# Fitting a nanobody to BolA

A tyrosine sits on a helix of the cell division protein BolA from Cellvibrionales, next to a beta strand whose backbone is open to pairing. That helix and strand form our site.

Target sequence: MSIDEIRALLELRFPATYIDVKYIGNQYLITVVDDKFVGKKPVQRQQLVYSALKQAIMCGTIHAVQIKTFSKNEWQQYTSNMG

Starting nanobody: QVQLVESGGGLVQPGGSLRLSCAASGSISSFSIMGWYRQAPGKQRELVAHISSYGTIIYADSVKGRFTISRDNAKNTVYLQMNSLKPEDTAVYYCNELRFTPPPYDGNTFTIEVSWGQGTQVTVSS

Folding the sequences together gives this model.
């Protein structure tokens, strides 16, 4: 399964804003910006992203993944602090 | 990283039973999903059953009522009791752990680490 296919899986669940998928070393790095995360606790955000990636995990493509989740407001603050 | 070792596979007649065990080399995470998957020759790996650390269990439709998943955290072991076995259950059975790293202080980052066992062969034949 390719990076583009992983992004497509995420876009099905998070069609709204910004999804970045990278593979560096032996790990995927994923950023999802979506207002579905507003008011969601970390465990709820984990479940939302896991449900989108289930197929990639089951087929063995993903061995390890670091995931960052943001609402649009959180993302704006995060990128503004980076200057 | 947890190493997972499956055991209990073998040859059994249709209608028979087997109990698979998956022993972890370290503690199974309290934030994890443990699962059993199977792969027949020439087919894709498919979910058989999984069990979360909160006790939520899901079975594939093809095994409901015949297979039972359980976990024993004190023994760091996950079991699959397979009853009323059929030839279509013939496959290599794999155990896995999806380990969710506790949320970081910023609340925005988490990691999923996937560990797979090497597999155990189950053959159901006359």
């Amino acid at each position: 399964m390719s990076i583009d296919e992983i992004r497509a899986l995420l876009e099905l669940r998070f069609p709204a804003t910004y999804i970045d998928v990278k593979y560096i070393g032996n790990q995927y790095l994923i950023t999802v910006v979506d207002d579905k995360f507003v008011g969601k606790k970390p465990v709820q955000r984990q479940q939302l992203v896991y449900s989108a990636l289930k197929q990639a995990i089951m087929c063995g493509t993903i061995h390890a993944v670091q995931i960052k989740t943001f609402s649009k407001n959180e993302w704006q603050q995060y990128t503004s602090n980076m200057g | 990283q947890v190493q997972l070792v499956e055991s209990g596979g073998g040859l059994v007649q249709p209608g028979g039973s087997l109990r698979l065990s998956c022993a972890a080399s370290g503690s199974i995470s309290s934030f994890s999903i443990m699962g059993w998957y199977r792969q027949a020759p020439g087919k894709q790996r498919e979910l058989v059953a999984h069990i979360s650390s909160y006790g939520t269990i899901i079975y594939a439709d093809s095994v409901k009522g015949r297979f039972t998943i359980s976990r024993d955290n004190a023994k760091n072991t996950v079991y699959l009791q397979m009853n009323s076995l059929k030839p279509e259950d013939t496959a290599v059975y794999y155990c896995n752990e999806l380990r969710f790293t506790p949320p970081p202080y910023d609340g925005n980052t988490f990691t999923i680490e996937v560990s797979w066992g090497q597999g155990t062969q189950v053959t159901v034949s006359s």

All structures and binding effects here are predictions, not experimental findings. Residues are numbered sequentially along each chain, without an antibody numbering scheme.

Initially, the binder's CDR3 loop pairs with the target strand through the backbones of N108, F110, I112 and V114. Binder I33, L98 and F100 surround that tyrosine, target Y50, while framework residues Y37 and W116 rest against target M58. Each trial alters the baseline, the best design so far.

## Trial 1

Problem: What happens in CDR3 with T to P at position 101, N to S at 108 and F to R at 110?

Solution: Predicted binding is far weaker, and no reliable pose emerges. Binder F110 had nestled against target Q46, V49 and I67, and N108 had hydrogen-bonded to target T69 and E74. A charge in that largely greasy niche is a plausible culprit, though the substitutions cannot be separated.

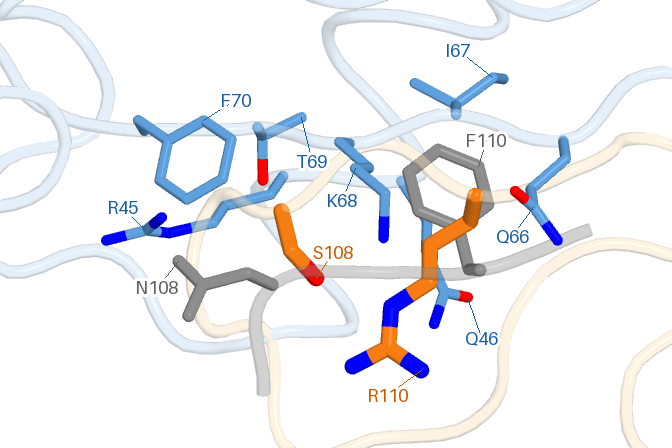
F to R at 110 and N to S at 108, overlaid on the earlier pose, with old side chains gray, new ones orange and target residues, including Q46, I67 and T69, blue. Each close-up shows one of several predicted models, with close polar atoms joined by dashes; the text follows the consensus of the predictions, so the two can differ.

## Trial 2

Problem: How does CDR3 take N to F at position 108, T to Y at 109 and I to W at 112?

Solution: The set is expected to hurt badly, leaving the pose uncertain. The new rings may crowd the paired strands, where binder I112 lay against target V65 and I67 and T109 hydrogen-bonded to target K68.

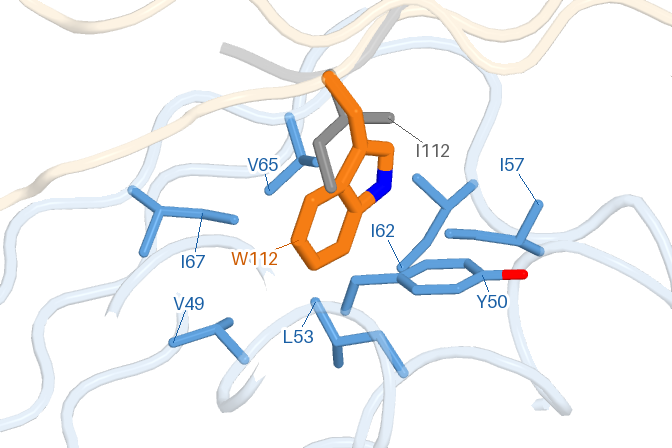
I to W at 112, overlaid on the earlier pose near target V49, V65 and I67.

## Trial 3

Problem: What does L to Y at position 98, early in CDR3, do?

Solution: Predicted binding is stronger, making this the baseline. The leucine touched target Y50, whereas the tyrosine reaches target I57 and I62 and hydrogen-bonds to the I57 backbone. Its length and hydroxyl may explain the gain, but the pose also shifts: binder F31 meets target Q46, Q47 and Y50, while N108 lets go of target F70 and E74.

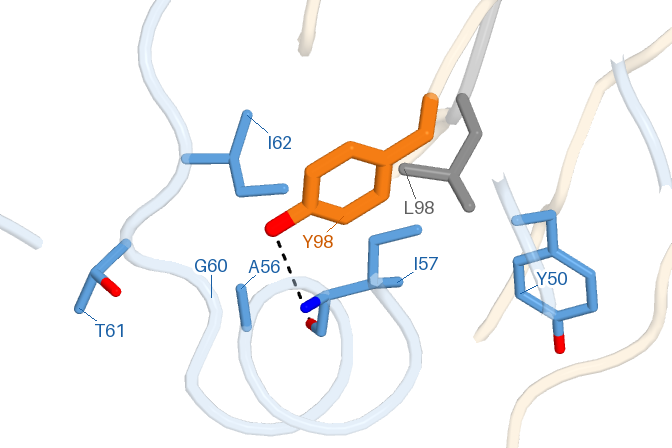
L to Y at 98, with target Y50, I57 and I62.

## Trial 4

Problem: What follows from H to F at position 50 in CDR2, with T to Y at 109 and F to I at 110?

Solution: The variant is far inferior by the score and has no dependable pose. Binder H50 had touched target M58, and T109 target Q66 and K68. Isoleucine keeps position 110 hydrophobic but may underfill the space beside target V49 and I67.

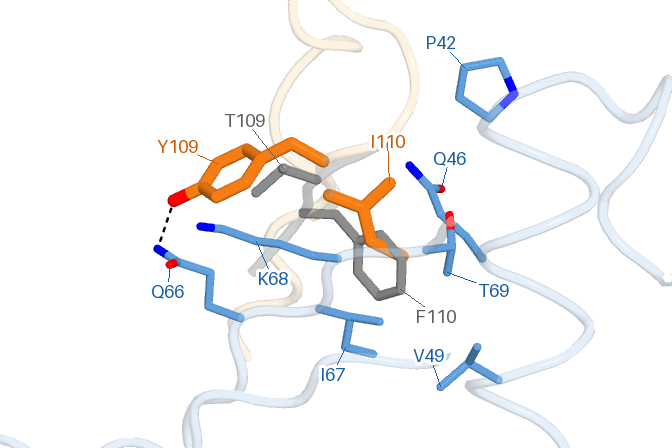
F to I at 110 and T to Y at 109, near target V49, Q66, I67 and K68.

## Trial 5

Problem: Do T to I at position 56 in CDR2, Y to I at 98 and G to P at 107 matter?

Solution: Together they are predicted to be harmless, and the baseline stays. Binder I98 gives up the tyrosine's hydrogen bond but contacts target Y50 and I57. Binder F31 loses its contacts as D106 forms a salt bridge with target K68, so gains and losses may cancel.

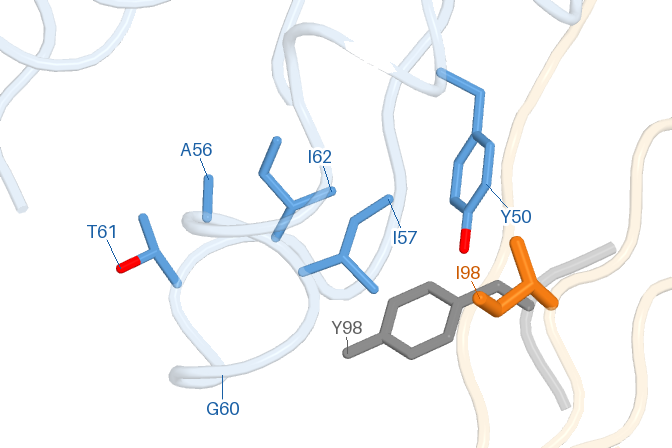
Y to I at 98, with target Y50, I57 and I62.

## Trial 6

Problem: How do T to S at position 111, I to M at 112 and V to S at 114 affect late CDR3?

Solution: They are predicted to weaken binding. Binder M112 and S114 both pair with the target backbone, but S111 only grazes target Q66, and Y98 and F100 lose target I62 and Y50, respectively. All three original residues are beta-branched, a shape that favors strands, so the replacements may support this stretch less well.

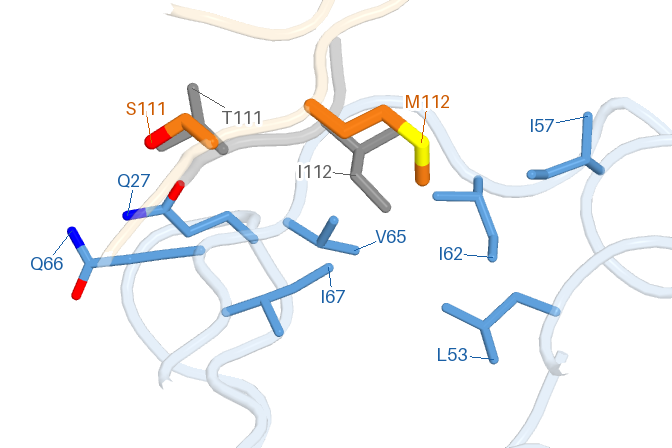
I to M at 112 and T to S at 111, near target I62, V65 and Q66.

## Trial 7

Problem: What about Y to E at position 54 in CDR2, F to G at 110 and T to S at 111?

Solution: These are predicted to be very harmful, and no trustworthy pose remains. Binder Y54 had leaned on target V43. Glycine at 110 removes the ring beside target V49 and I67 and adds flexibility, probably a poor trade within a paired strand.

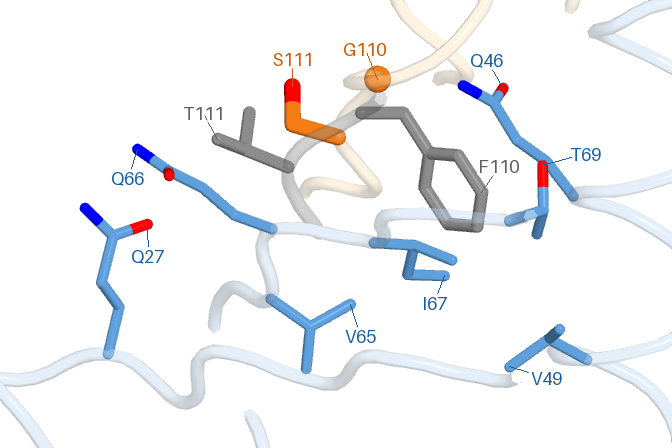
F to G at 110 and T to S at 111, near target V49, Q66 and I67.

## Trial 8

Problem: What is the effect of P to L at position 102, within CDR3?

Solution: It is expected to hurt. The proline only brushed target Q46, while the leucine settles on target P42, and binder D106 gains a salt bridge to target K68. These contacts do not explain the decline.

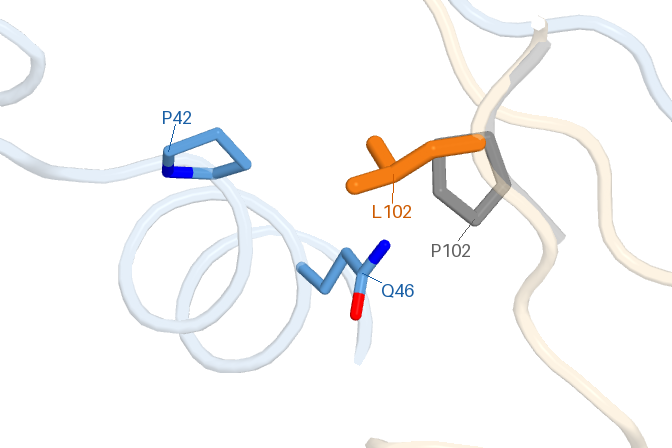
P to L at 102, with target P42 and Q46.

## Trial 9

Problem: How does CDR3 fare with Y to I at position 98, T to Y at 101 and P to L at 102?

Solution: The combination is predicted to strengthen binding and becomes the baseline. Binder I98 contacts target Y50 and I57, Y101 skims target Q46, and L102 meets target P42. Binder N108 regains target F70 and E74, although F31 loses target Q47 and Y50. Since L102 was unfavorable alone, its effect seems to depend on its neighbors, or is outweighed by them.

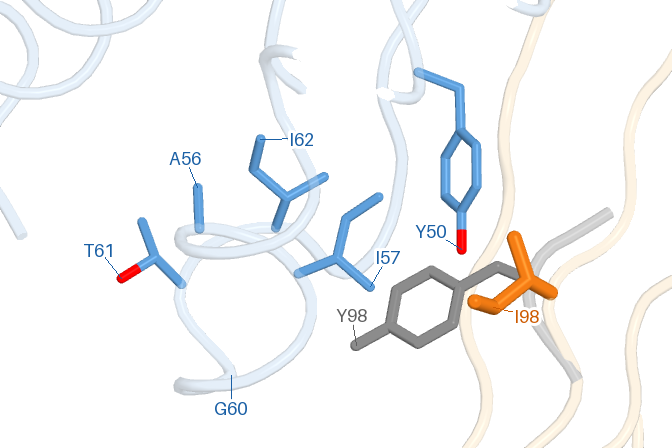
Y to I at 98, beside target Y50 and I57.

## Trial 10

Problem: What comes of I to F at position 98, F to H at 100 and T to D at 109, all in CDR3?

Solution: Predicted binding is much weaker, with no convincing pose. Binder I98 and F100 had both pressed on target Y50, and the more polar histidine may suit that surface poorly. Aspartate could attract target K68, but generally favors strands less than threonine does.

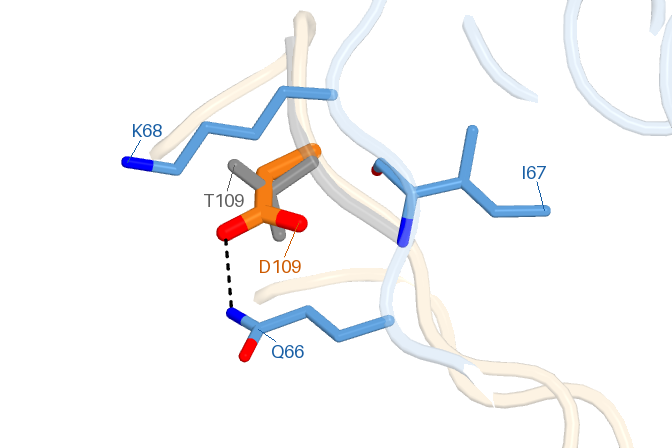
T to D at 109, near target Q66, I67 and K68.

## Trial 11

Problem: How do F to Y at position 31 and I to L at 33, in CDR1, combine with I to V at 98?

Solution: They are expected to hurt greatly. Binder L33 and V98 still touch target Y50, but the shorter valine misses target I57, and Y31 merely grazes target Q46. Looser packing along the helix may contribute, though the drop is large for such modest changes.

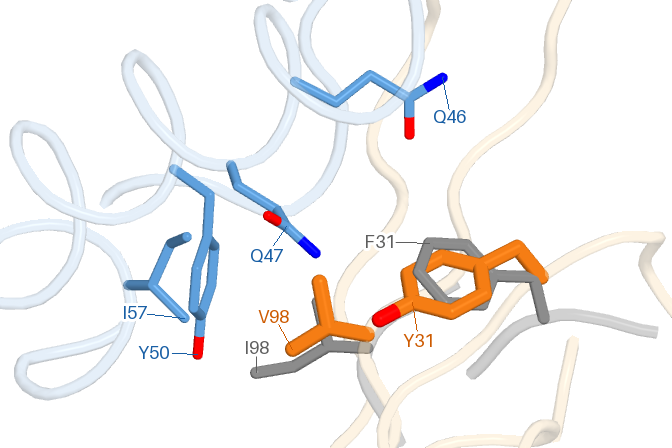
I to V at 98 and F to Y at 31, with target Q46, Y50 and I57.

## Trial 12

Problem: What do S to A at position 29, Y to D at 54 and Y to R at 105, one per CDR, do?

Solution: The design is inferior by the score. None of these positions holds a lasting target contact, before or after. Binder F31 leaves target Q46 and F110 gains target T69, which offers no clear explanation.

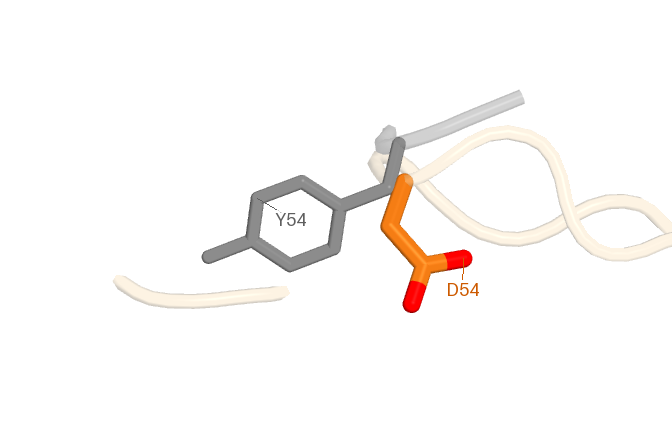
Y to D at 54, with no target residue close enough to draw.

## Trial 13

Problem: What does F to Y at position 110, on the CDR3 strand, change?

Solution: It is predicted to be harmful. Binder Y110 keeps its backbone pairing, hydrogen-bonds to target T69 and reaches target P42 and R45, but loses target V49. Binder N108 also loses its bond to target E74. The hydroxyl may draw the ring out of its hydrophobic seat.

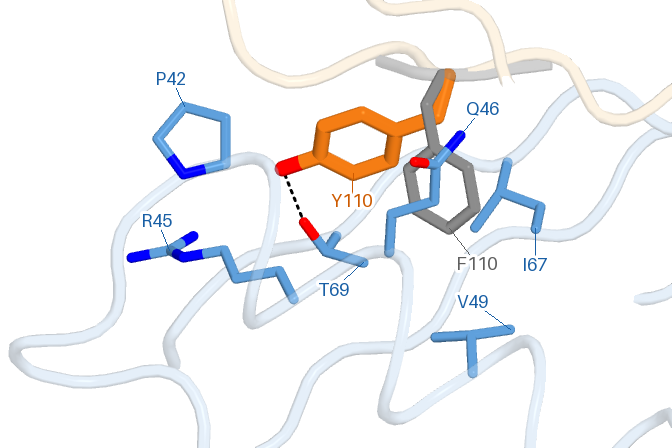
F to Y at 110, with target R45, V49, I67 and T69.

## Trial 14

Problem: Does S to T at position 52, in CDR2, register?

Solution: Predicted binding is about the same, so the baseline stands. Neither side chain steadily touches the target, which probably leaves the extra methyl group little to do.

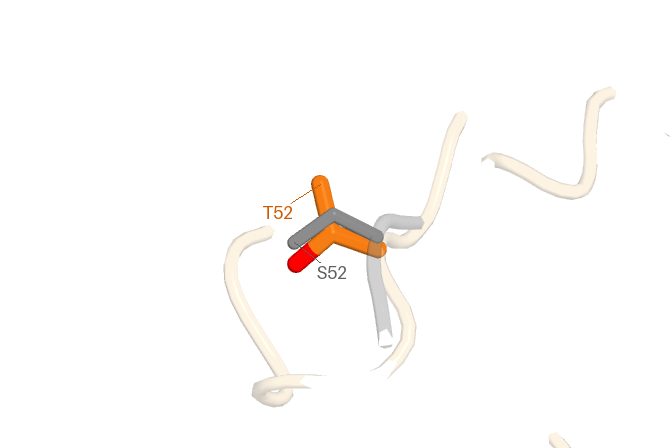
S to T at 52, with no target residue within drawing range.

## Trial 15

Problem: And I to E at position 58, also in CDR2?

Solution: The score is essentially level, and the baseline is kept. Both side chains stay clear of the target, so the new charge can presumably remain in water.

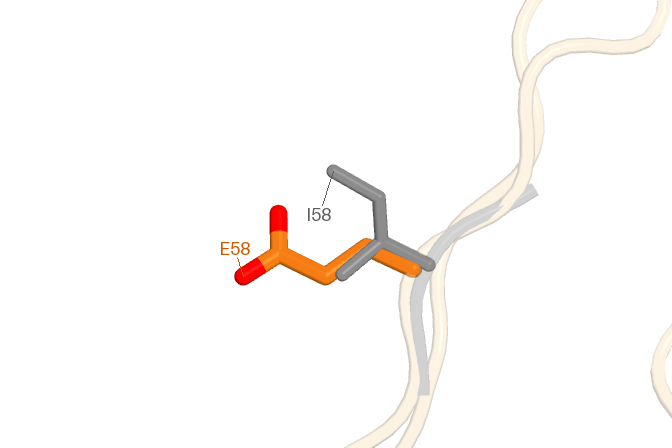
I to E at 58, with no target residue near enough to show.

## Trial 16

Problem: What results from S to T at position 30 in CDR1, with P to D at 103 and G to P at 107 in CDR3?

Solution: The trio is predicted to be helpful and is carried forward. Binder positions 30 and 103 make no lasting target contact, and 107 still only brushes target P42. Proline might steady the approach to the strand, but contacts do not explain the gain, and no substitution can be credited alone.

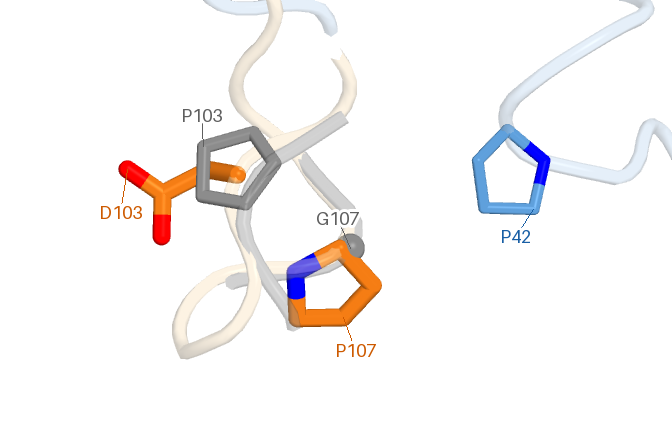
G to P at 107 and P to D at 103, with target P42.

## What this target wants

The best design comes from trial 16, with a confidently modelled interface and predicted binding far stronger than at the start. It carries T30, I98, Y101, L102, D103 and P107.

Final nanobody: QVQLVESGGGLVQPGGSLRLSCAASGSISTFSIMGWYRQAPGKQRELVAHISSYGTIIYADSVKGRFTISRDNAKNTVYLQMNSLKPEDTAVYYCNEIRFYLDPYDPNTFTIEVSWGQGTQVTVSS

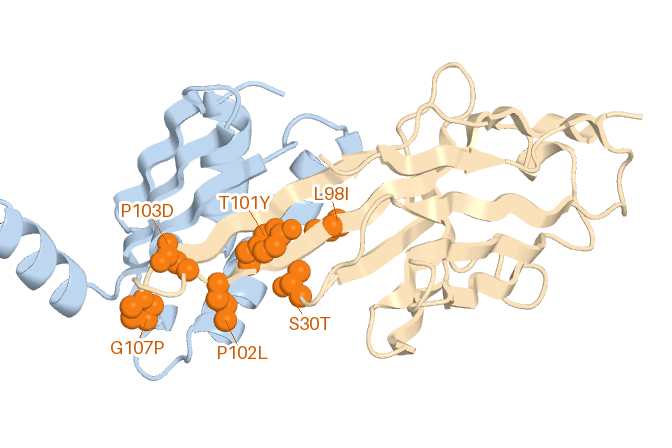
The final complex, with the target pale blue, the binder pale orange and side chains that differ from the start as orange spheres.

The predictions favor a CDR3 strand paired with the target backbone from H63 to T69. Binder F110 supplies a nonpolar ring against target V49 and I67, with branched hydrophobic residues at 112 and 114. Compact polar N108 and T109 hydrogen-bond to target E74 and K68, respectively, and binder D106 adds a salt bridge to K68.

On the helical side, they favor hydrophobic binder residues at 33, 98 and 100 around target Y50, with 98 long enough to reach target I57. The binder's aromatic Y37 and W116 cover target M58.

The predictions argue against replacing binder F110, even with tyrosine, and, less specifically, against sets of substitutions that crowd the strand or strip its branched residues. Extra contacts alone are no assurance of stronger predicted binding.